Reading the interface of a minibinder for a SecDF head domain protein

The surface this binder covered was made of an exposed strand edge, neighbouring helices and the largely nonpolar patch between them. It belonged to a SecDF P1 head subdomain domain-containing protein from a Rhodospirillaceae bacterium. Every structure and binding outcome here came from computer prediction, and none from a laboratory measurement.

The target sequence: MVPAPAAAQTYTSIIEPGSPEIAQTICARLRTLDLPNARVLPIAGGRLAVETNTADHPNINGATLAAVLTQPGVFGLHAASERPVEGLEERRPAHADAASVFVAPDAFVTNADLAGVQAVANQTDRAVVVVLSGQGSQRLQGSSATLVGRHLAVVVDDVVWDLQTVDAPIADGRLRFSASGADLGPVGLVAVLAGGPLPDGVHIVGSQLGSEDPGAVPTCTSN

The starting binder, of 65 residues: NDDDDDDGSIRITIFPIRDGDGRPRLVALVRLGRTVAIFVLNDDDEESRREMIEFAREAVEELRR

The two are predicted to dock like this:
């Protein structure tokens, strides 16, 4: 029996609010995931219809796709402590078994400092590496030098993805961290960081199999 | 095209994107079965593109080990 080709279906997520900037960010995220038939279309009510082809993403479940479409993607490196300290704020960990972490409110490295990001997704390695711009690298080196013997935290959207002891100043402009977040995962995080931040409050109001009528809005250029 | 990844073959795709602010970036995807290695770098010049090719080659060798 020859297996039938998988029936290609359009999976549509309706997103609110919509704007050209939000559409461009979402499109960049989907392009990073190599979803060649993905489209981002304006629809009534100031919303977006995000269409993907189910044959294009067999390795991306619906929860991961929903997170990629909606998470703000605010990245930061923060001075941190395992213990409560005056001036540090508690943050939840991304890993279910990790303890809460206390972080400085202001990041010393942010999205603007990212020159690159990379990940390998397999059964044993869930790491992400961020690569900093020249200016970001100088900030990391300077701040990490003040943190020797203490900790830094990798924070995404107010959740601590990793807590690291700083053994020496970090001089190569790269930081490797664990990215085993529940829905987003390492590849999803790379896509989110590559596309850039979304404003708070972007959310899915509905989803369905089937397509919306095409609009005049920029589609993902992979087509 | 997707049929190329069925039994241990490695598929490499390199392509440009623009982020939400219009900044040009390069993406390299290396696939081997269920394993995906993904690299994103700012697309500043020809050296950035050469660096991406080298990252992709290193990823292929790491995935084959």
């Amino acid at each position: 029996m020859v297996p039938a080709p998988a029936a290609a279906q359009t999976y549509t997520s309706i997103i609110e609010p919509g704007s050209p900037e939000i559409a461009q960010t979402i499109c960049a995220r989907l392009r990073t995931l190599d979803l060649p038939n993905a489209r981002v279309l304006p629809i009534a009510g100031g919303r977006l219809a995000v269409e993907t082809n189910t044959a294009d993403h067999p390795n991306i479940n619906g929860a991961t796709l929903a997170a990629v479409l909606t998470q703000p993607g605010v990245f930061g490196l923060h001075a941190a402590s395992e213990r409560p300290v005056e001036g540090l704020e508690e943050r939840r960990p991304a890993h279910a078994d990790a303890a809460s972490v206390f972080v400085a409110p202001d990041a010393f490295v942010t999205n603007a400092d990212l020159a690159g990001v990379q990940a390998v997704a397999n059964q044993t390695d869930r790491a992400v590496v961020v690569v900093l711009s020249g200016q970001g690298s100088q900030r990391l080196q300077g701040s990490s030098a003040t943190l020797v013997g203490r900790h830094l935290a990798v924070v995404v959207d107010d959740v601590v993805w990793d807590l690291q002891t700083v053994d020496a100043p970090i001089a190569d402009g790269r930081l490797r961290f664990s990215a085993s977040g529940a829905d987003l995962g390492p590849v999803g995080l790379v896509a989110v960081l590559a596309g850039g931040p979304l404003p708070d409050g972007v959310h899915i109001v509905g989803s369905q199999l089937g397509s919306e009528d095409p609009g005049a809005v920029p589609t993902c250029t992979s087509n | 095209n997707d049929d190329d990844d069925d039994d241990g073959s490695i598929r490499i795709t390199i392509f440009p994107i623009r982020d939400g602010d219009g900044r040009p970036r390069l993406v390299a995807l290396v696939r081997l079965g269920r394993t995906v290695a993904i690299f994103v770098l700012n697309d500043d010049d020809e050296e950035s593109r050469r660096e991406m090719i080298e990252f992709a080659r290193e990823a292929v060798e790491e995935l084959r080990r």

The binder's third strand paired with the target's strand from Ala115 to Ala121, while its first two strands lay against the target's Gln24 to Asp34. Each variant was compared with the reference, the best design up to that point.

We begin with R18I, in the binder's first strand, where arginine grazed the target's Ala28. From what the model said, the edit likely had no effect on binding. Isoleucine brushed Gln24 and Ala28, probably too lightly to matter, and the reference stayed.

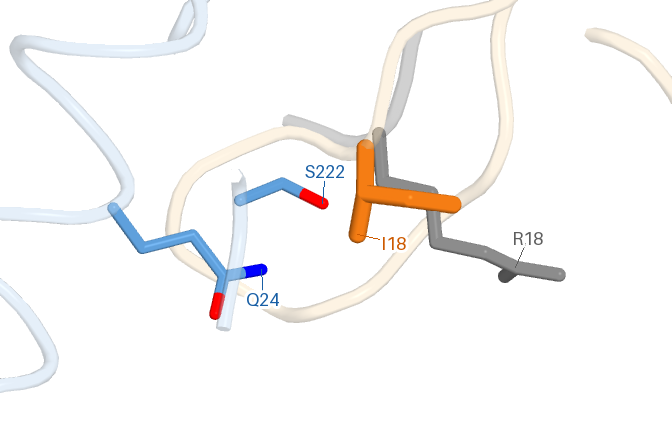
R18I with the target's Gln24 and Ser222; old side chains are gray, new ones orange and target residues blue. These views use one predicted model apiece and draw its polar contacts as dashes; the text goes by what most predictions agree on, which may be fewer bonds.

Next came R23W, T35Y and V36N. Arg23 had skimmed the target's Leu114, Thr35 rested against Asn122, and Val36 made a backbone hydrogen bond with Ala121. As a result of these edits, much predicted affinity was lost. The model could not place the binder reliably. Asparagine suits strands less well than valine and may have loosened the pairing, though no edit could be singled out.

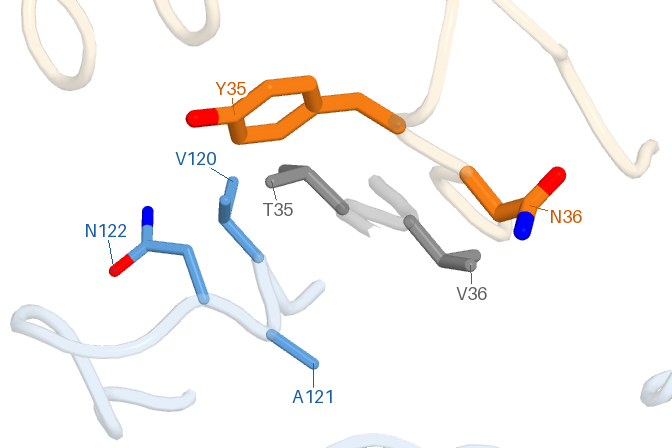
V36N and T35Y, overlaid on the earlier pose, with the target's Val120, Ala121 and Asn122.

I38F changed a third-strand residue nestled among the target's Thr32, Ala119 and Val190. In this variant, the modelled bond with the target was far weaker than in the reference. Phenylalanine kept the backbone bond to Ala119 and the contact with Val190, but traded side-chain contact with Thr32 and Ala119 for Leu33 and Val187. The binder's Val40 also lost its packing against Val117. The ring was probably too bulky for this spot.

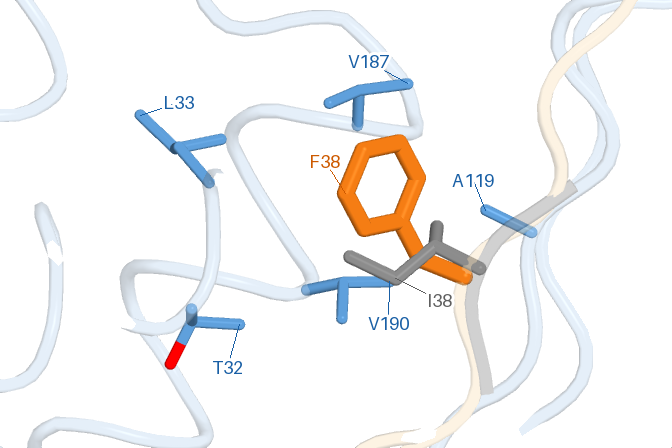
I38F with the target's Thr32, Leu33, Ala119, Val187 and Val190.

R25E and F55V came together. Arg25, in the second strand, lay just within reach of the target's Leu193 and Ala194, and Phe55, in the binder's helix, of Gln118 and Arg174. After these edits, predicted affinity was far lower. No dependable complex emerged. Such faint contacts hardly explained it; the charge reversal or the smaller side chain may have unsettled the binder itself.

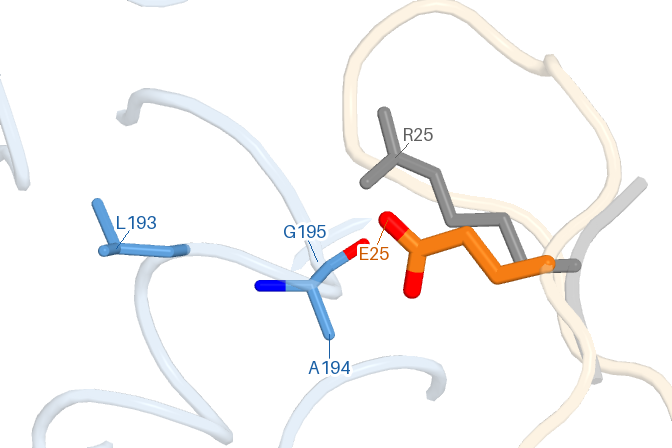
R25E, overlaid on the earlier pose, with the target's Leu193, Ala194 and Gly195.

F39V shrank a third-strand residue that leaned on the target's Gln118. According to the model, binding was likely unchanged. Valine still reached Gln118, suggesting that the ring was dispensable. The reference kept phenylalanine.

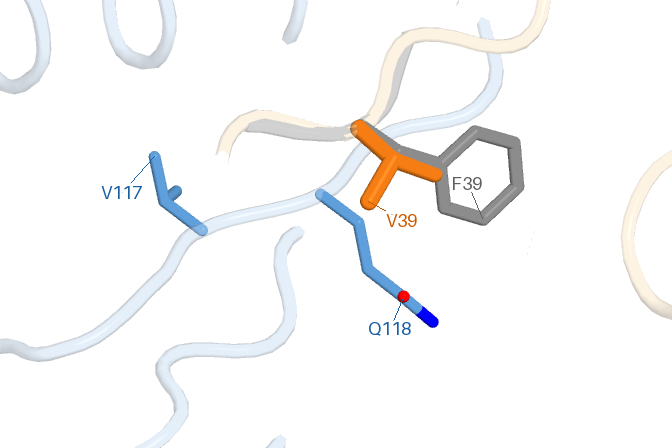
F39V with the target's Val117 and Gln118.

D2W altered the binder's acidic N-terminal tail, where Asp2 had no lasting contact with the target. Predicted affinity was neither gained nor lost. Tryptophan found no partner either, and although the binder's Val36 now met the target's Asn59, the edit was not kept.

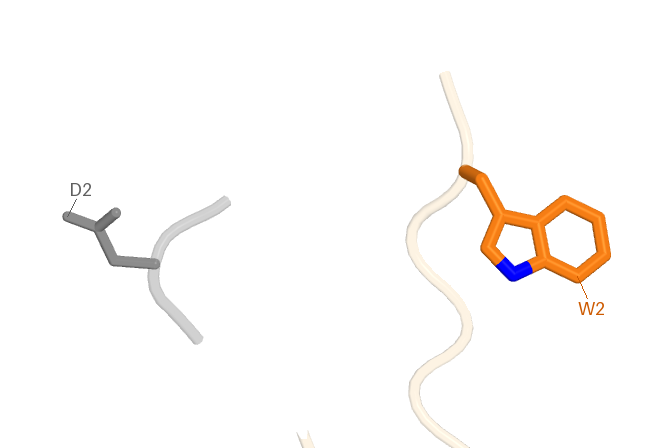
D2W, with the old binder overlaid on the new pose and no target residue near enough to draw.

Another variant combined V27H, T35S and F55Q. Val27, in the second strand, sat against the target's Thr32, Thr35 against Asn122, and Phe55 lightly against Gln118 and Arg174. Its modelled bond with the target was far weaker than the reference's, and its placement was uncertain. Two nonpolar side chains had turned polar, which may have cost packing, but the edits could not be separated.

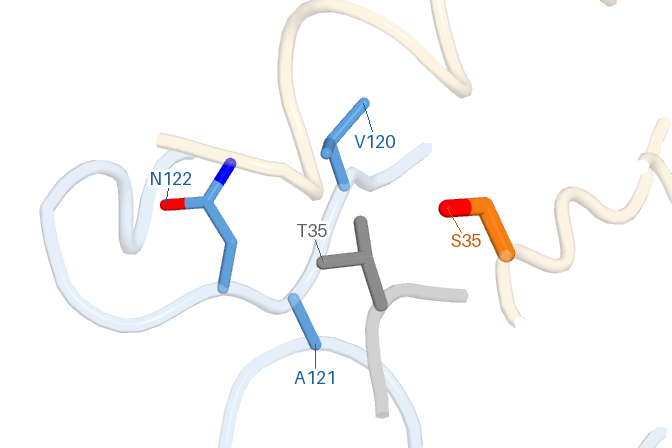
T35S, overlaid on the earlier pose, with the target's Val120, Ala121 and Asn122.

R23H replaced the second-strand arginine that skimmed the target's Leu114. After this edit, predicted affinity was about the same. Histidine made no persistent contact, so that touch had probably been worth little. The reference stood.

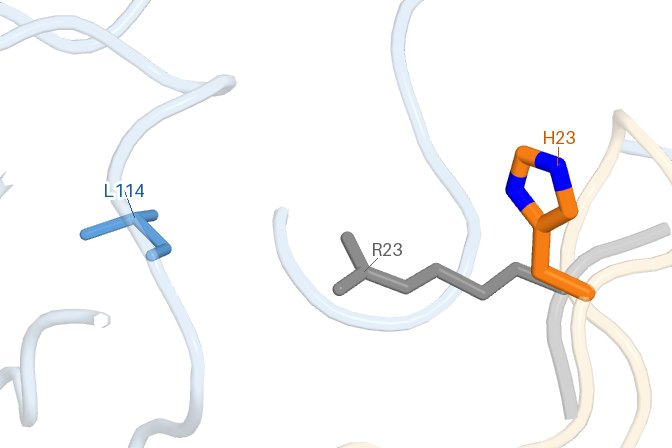
R23H with the target's Leu114.

V27A trimmed the valine resting against the target's Thr32. From what the model said, it likely diminished binding greatly. The binder no longer settled into a trustworthy position. Valine's branched side chain probably both filled the space beside Thr32 and steadied its own strand, and alanine does neither well.

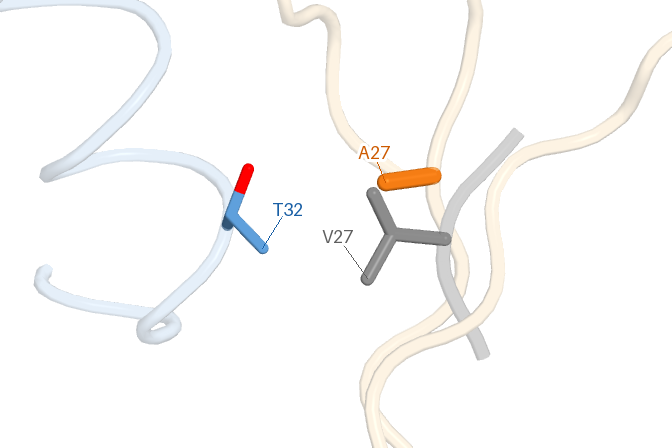
V27A, overlaid on the earlier pose, with the target's Thr32.

D2T returned to the tail aspartate, which had no regular partner on the target. As a result of this edit, predicted affinity was gained, and the variant became the reference. Threonine also stayed clear of the target, while the binder's Val40 shifted its packing from Val117 to Val190. The contacts offered no direct explanation, and losing the charge had not been enough with tryptophan.

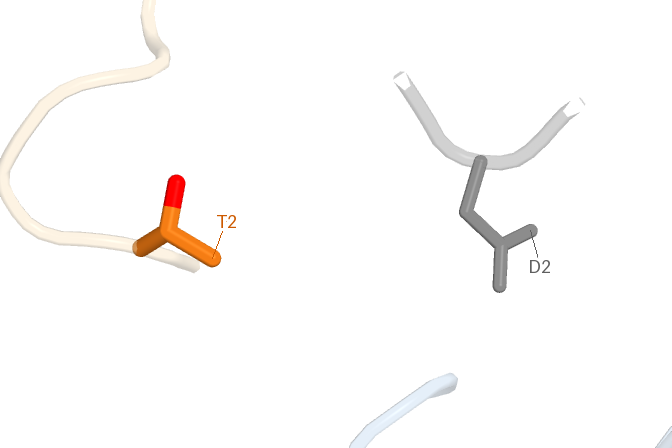
D2T, with the old binder overlaid on the new pose and no target residue near enough to draw.

G20Y put a ring in the loop after the first strand, where glycine made a backbone hydrogen bond with the target's Gly195. In this variant, the predicted bond with the target was weaker than in the reference. Tyrosine kept that hydrogen bond and reached Glu21, Ile22 and Pro199. Other contacts formed nearby, but the binder's Phe15, Ile17 and Val27 drew away from the target's Asp34, Arg31 and Thr32, respectively. The loop may have needed glycine's freedom to bend.

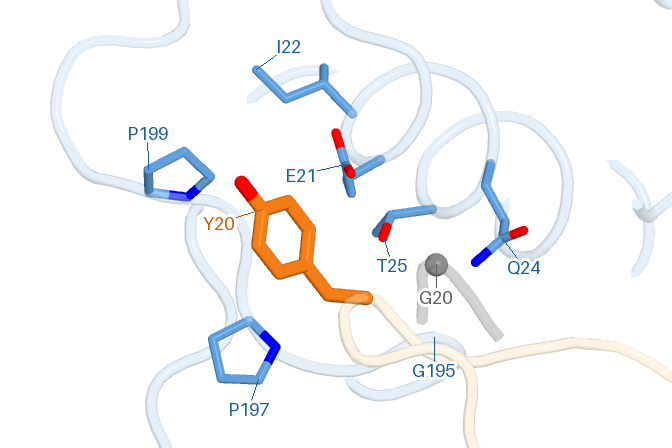
G20Y with the target's Glu21, Ile22, Gln24, Thr25, Gly195, Pro197 and Pro199.

A37P and F39I both fell in the third strand. Ala37 lightly touched the target's Ala119 and Val120, and Phe39 now lay against Val117 and Gln118. After these edits, predicted affinity was far lower, with no convincing arrangement of the complex. Proline was the likelier cause, since it lacks the backbone NH that a sheet uses, and position 39 had already tolerated valine.

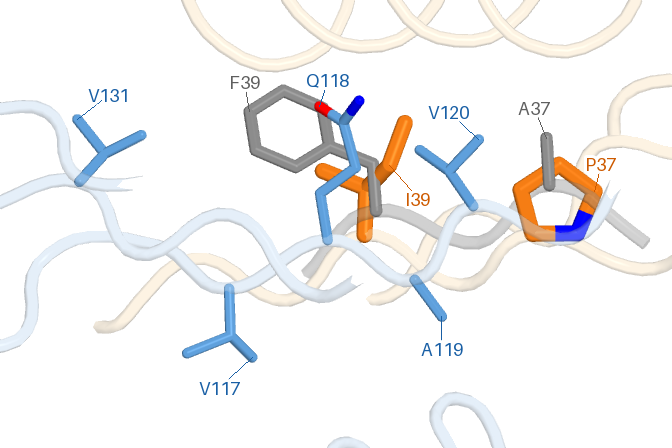
F39I and A37P with the target's Val117, Gln118, Ala119, Val120 and Val131.

V27A was then paired with I38M. Val27 met the target's Thr32, and Ile38 met Ala119 and Val190. The model indicated that binding was likely much diminished, and it could not dock the binder with any certainty. V27A had done the same alone, so little could be learned about methionine.

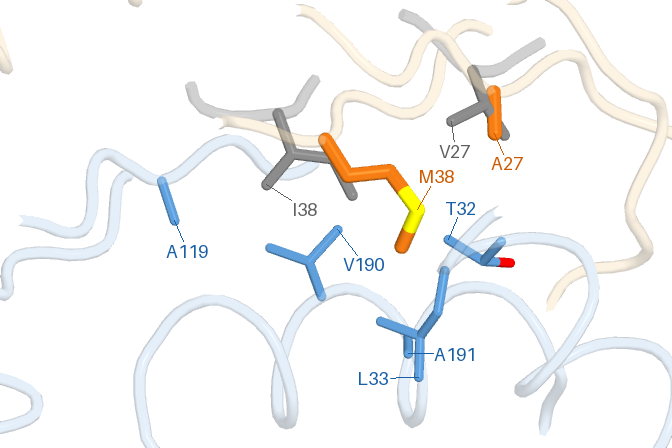
I38M and V27A, overlaid on the earlier pose, with the target's Thr32, Leu33, Ala119, Val190 and Ala191.

D21Q, V36I and F39I arrived together. The loop residue Asp21 had no steady partner, Val36 touched the target's His57 and bonded to the backbone of Ala121, and Phe39 lay against Val117 and Gln118. Predicted affinity was gained, and this became the reference. Gln21 remained free, Ile36 kept only the backbone bond, and Ile39 kept Gln118. The binder's Phe55 settled against Val131 and Arg174, while Ile38 lost side-chain contact with Ala119. A smaller residue at 39 may have let the helix approach, although valine there had brought no gain, and no edit could take the credit alone.

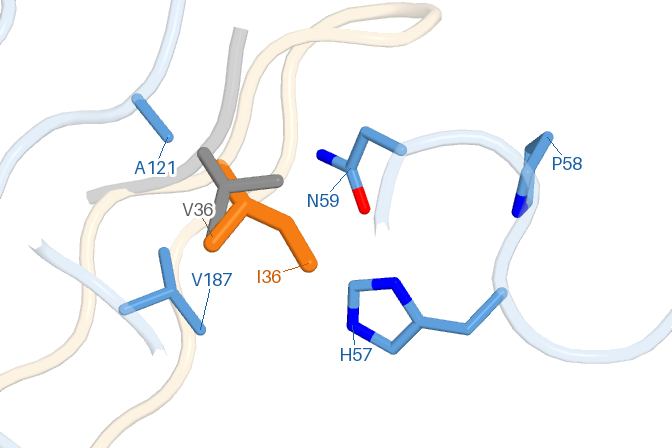
V36I with the target's His57, Pro58, Asn59, Ala121 and Val187.

G20Y was tried on this reference, again replacing the glycine bonded to the target's Gly195. The modelled bond with the target was weaker than in the reference. Tyrosine preserved the Gly195 link, made a backbone hydrogen bond to Gln24, and touched Thr25, Gly196 and Pro197, while the binder's Phe55 left Val131. Different added contacts had given the same outcome, which fitted a loop that preferred glycine.

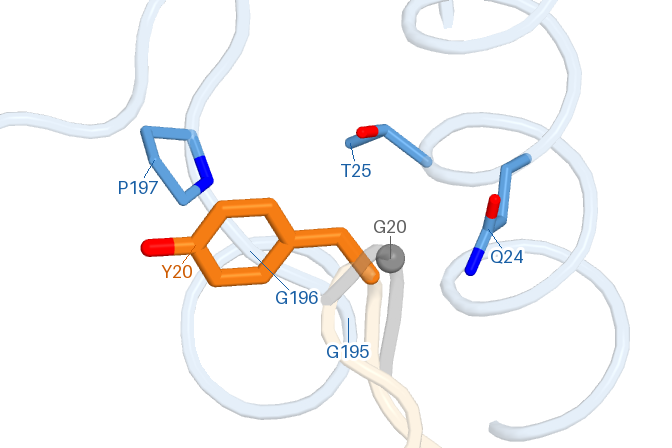
G20Y with the target's Gln24, Thr25, Gly195, Gly196 and Pro197.

L29I and T35D changed the second-strand leucine beside the target's Asp34 and the third-strand threonine beside Asn122. After these edits, predicted affinity was higher, and both were kept. Each new residue retained its predecessor's partner. In the binder's first strand, Phe15 moved from the target's Asp34 to its Arg31, and the backbones of Pro16 and Arg18 gained hydrogen bonds to Arg31 and Gln24. Isoleucine favors strands and may have seated the sheet better, but the two edits were never tested apart.

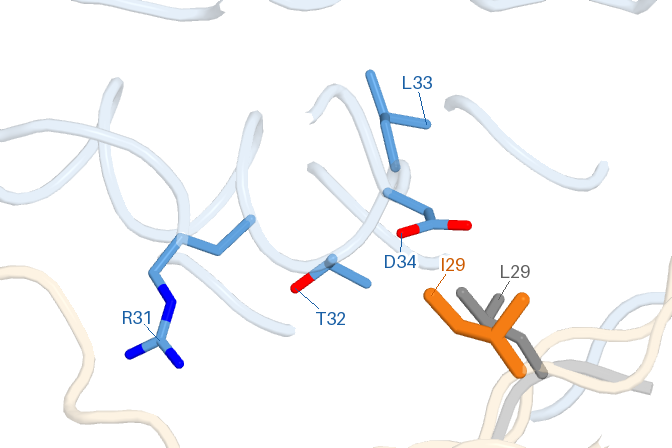
L29I with the target's Arg31, Thr32, Leu33 and Asp34.

That variant was the best overall. It carried D2T, D21Q, L29I, T35D, V36I and F39I, and was predicted to bind far better than the start, through a confidently modelled interface.

The final sequence: NTDDDDDGSIRITIFPIRDGQGRPRLVAIVRLGRDIAIIVLNDDDEESRREMIEFAREAVEELRR

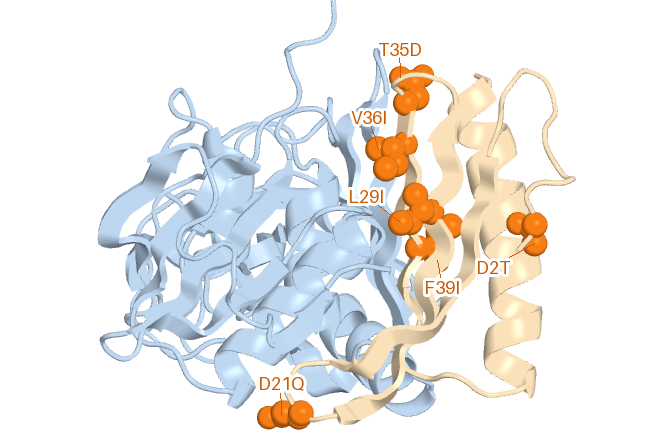
The final complex, with the target pale blue, the binder pale orange and side chains differing from the start as orange spheres.

So what did this target want? The predictions favored an unbroken edge strand, with binder residues 36, 38, 40 and 42 bonded to the backbones of the target's Ala121, Ala119, Val117 and Ala115. They favored branched, nonpolar side chains of moderate size, above all Val27 against the target's Thr32 and Ile38 among Thr32, Val187 and Val190. Isoleucine suited binder positions 29, 36 and 39, aspartate fitted at 35, and glycine was preferred at 20.

The final model also held the binder's Phe55 against the target's Val131 and Arg174. Salt bridges joined the binder's Arg31, Glu58 and Glu62 to the target's Asp34, Arg174 and Arg176, though none was tested by an edit, and Glu62 lay near the like-charged Asp125. The predictions argued against a ring at binder positions 20 or 38, alanine at 27, and probably proline within the pairing strand.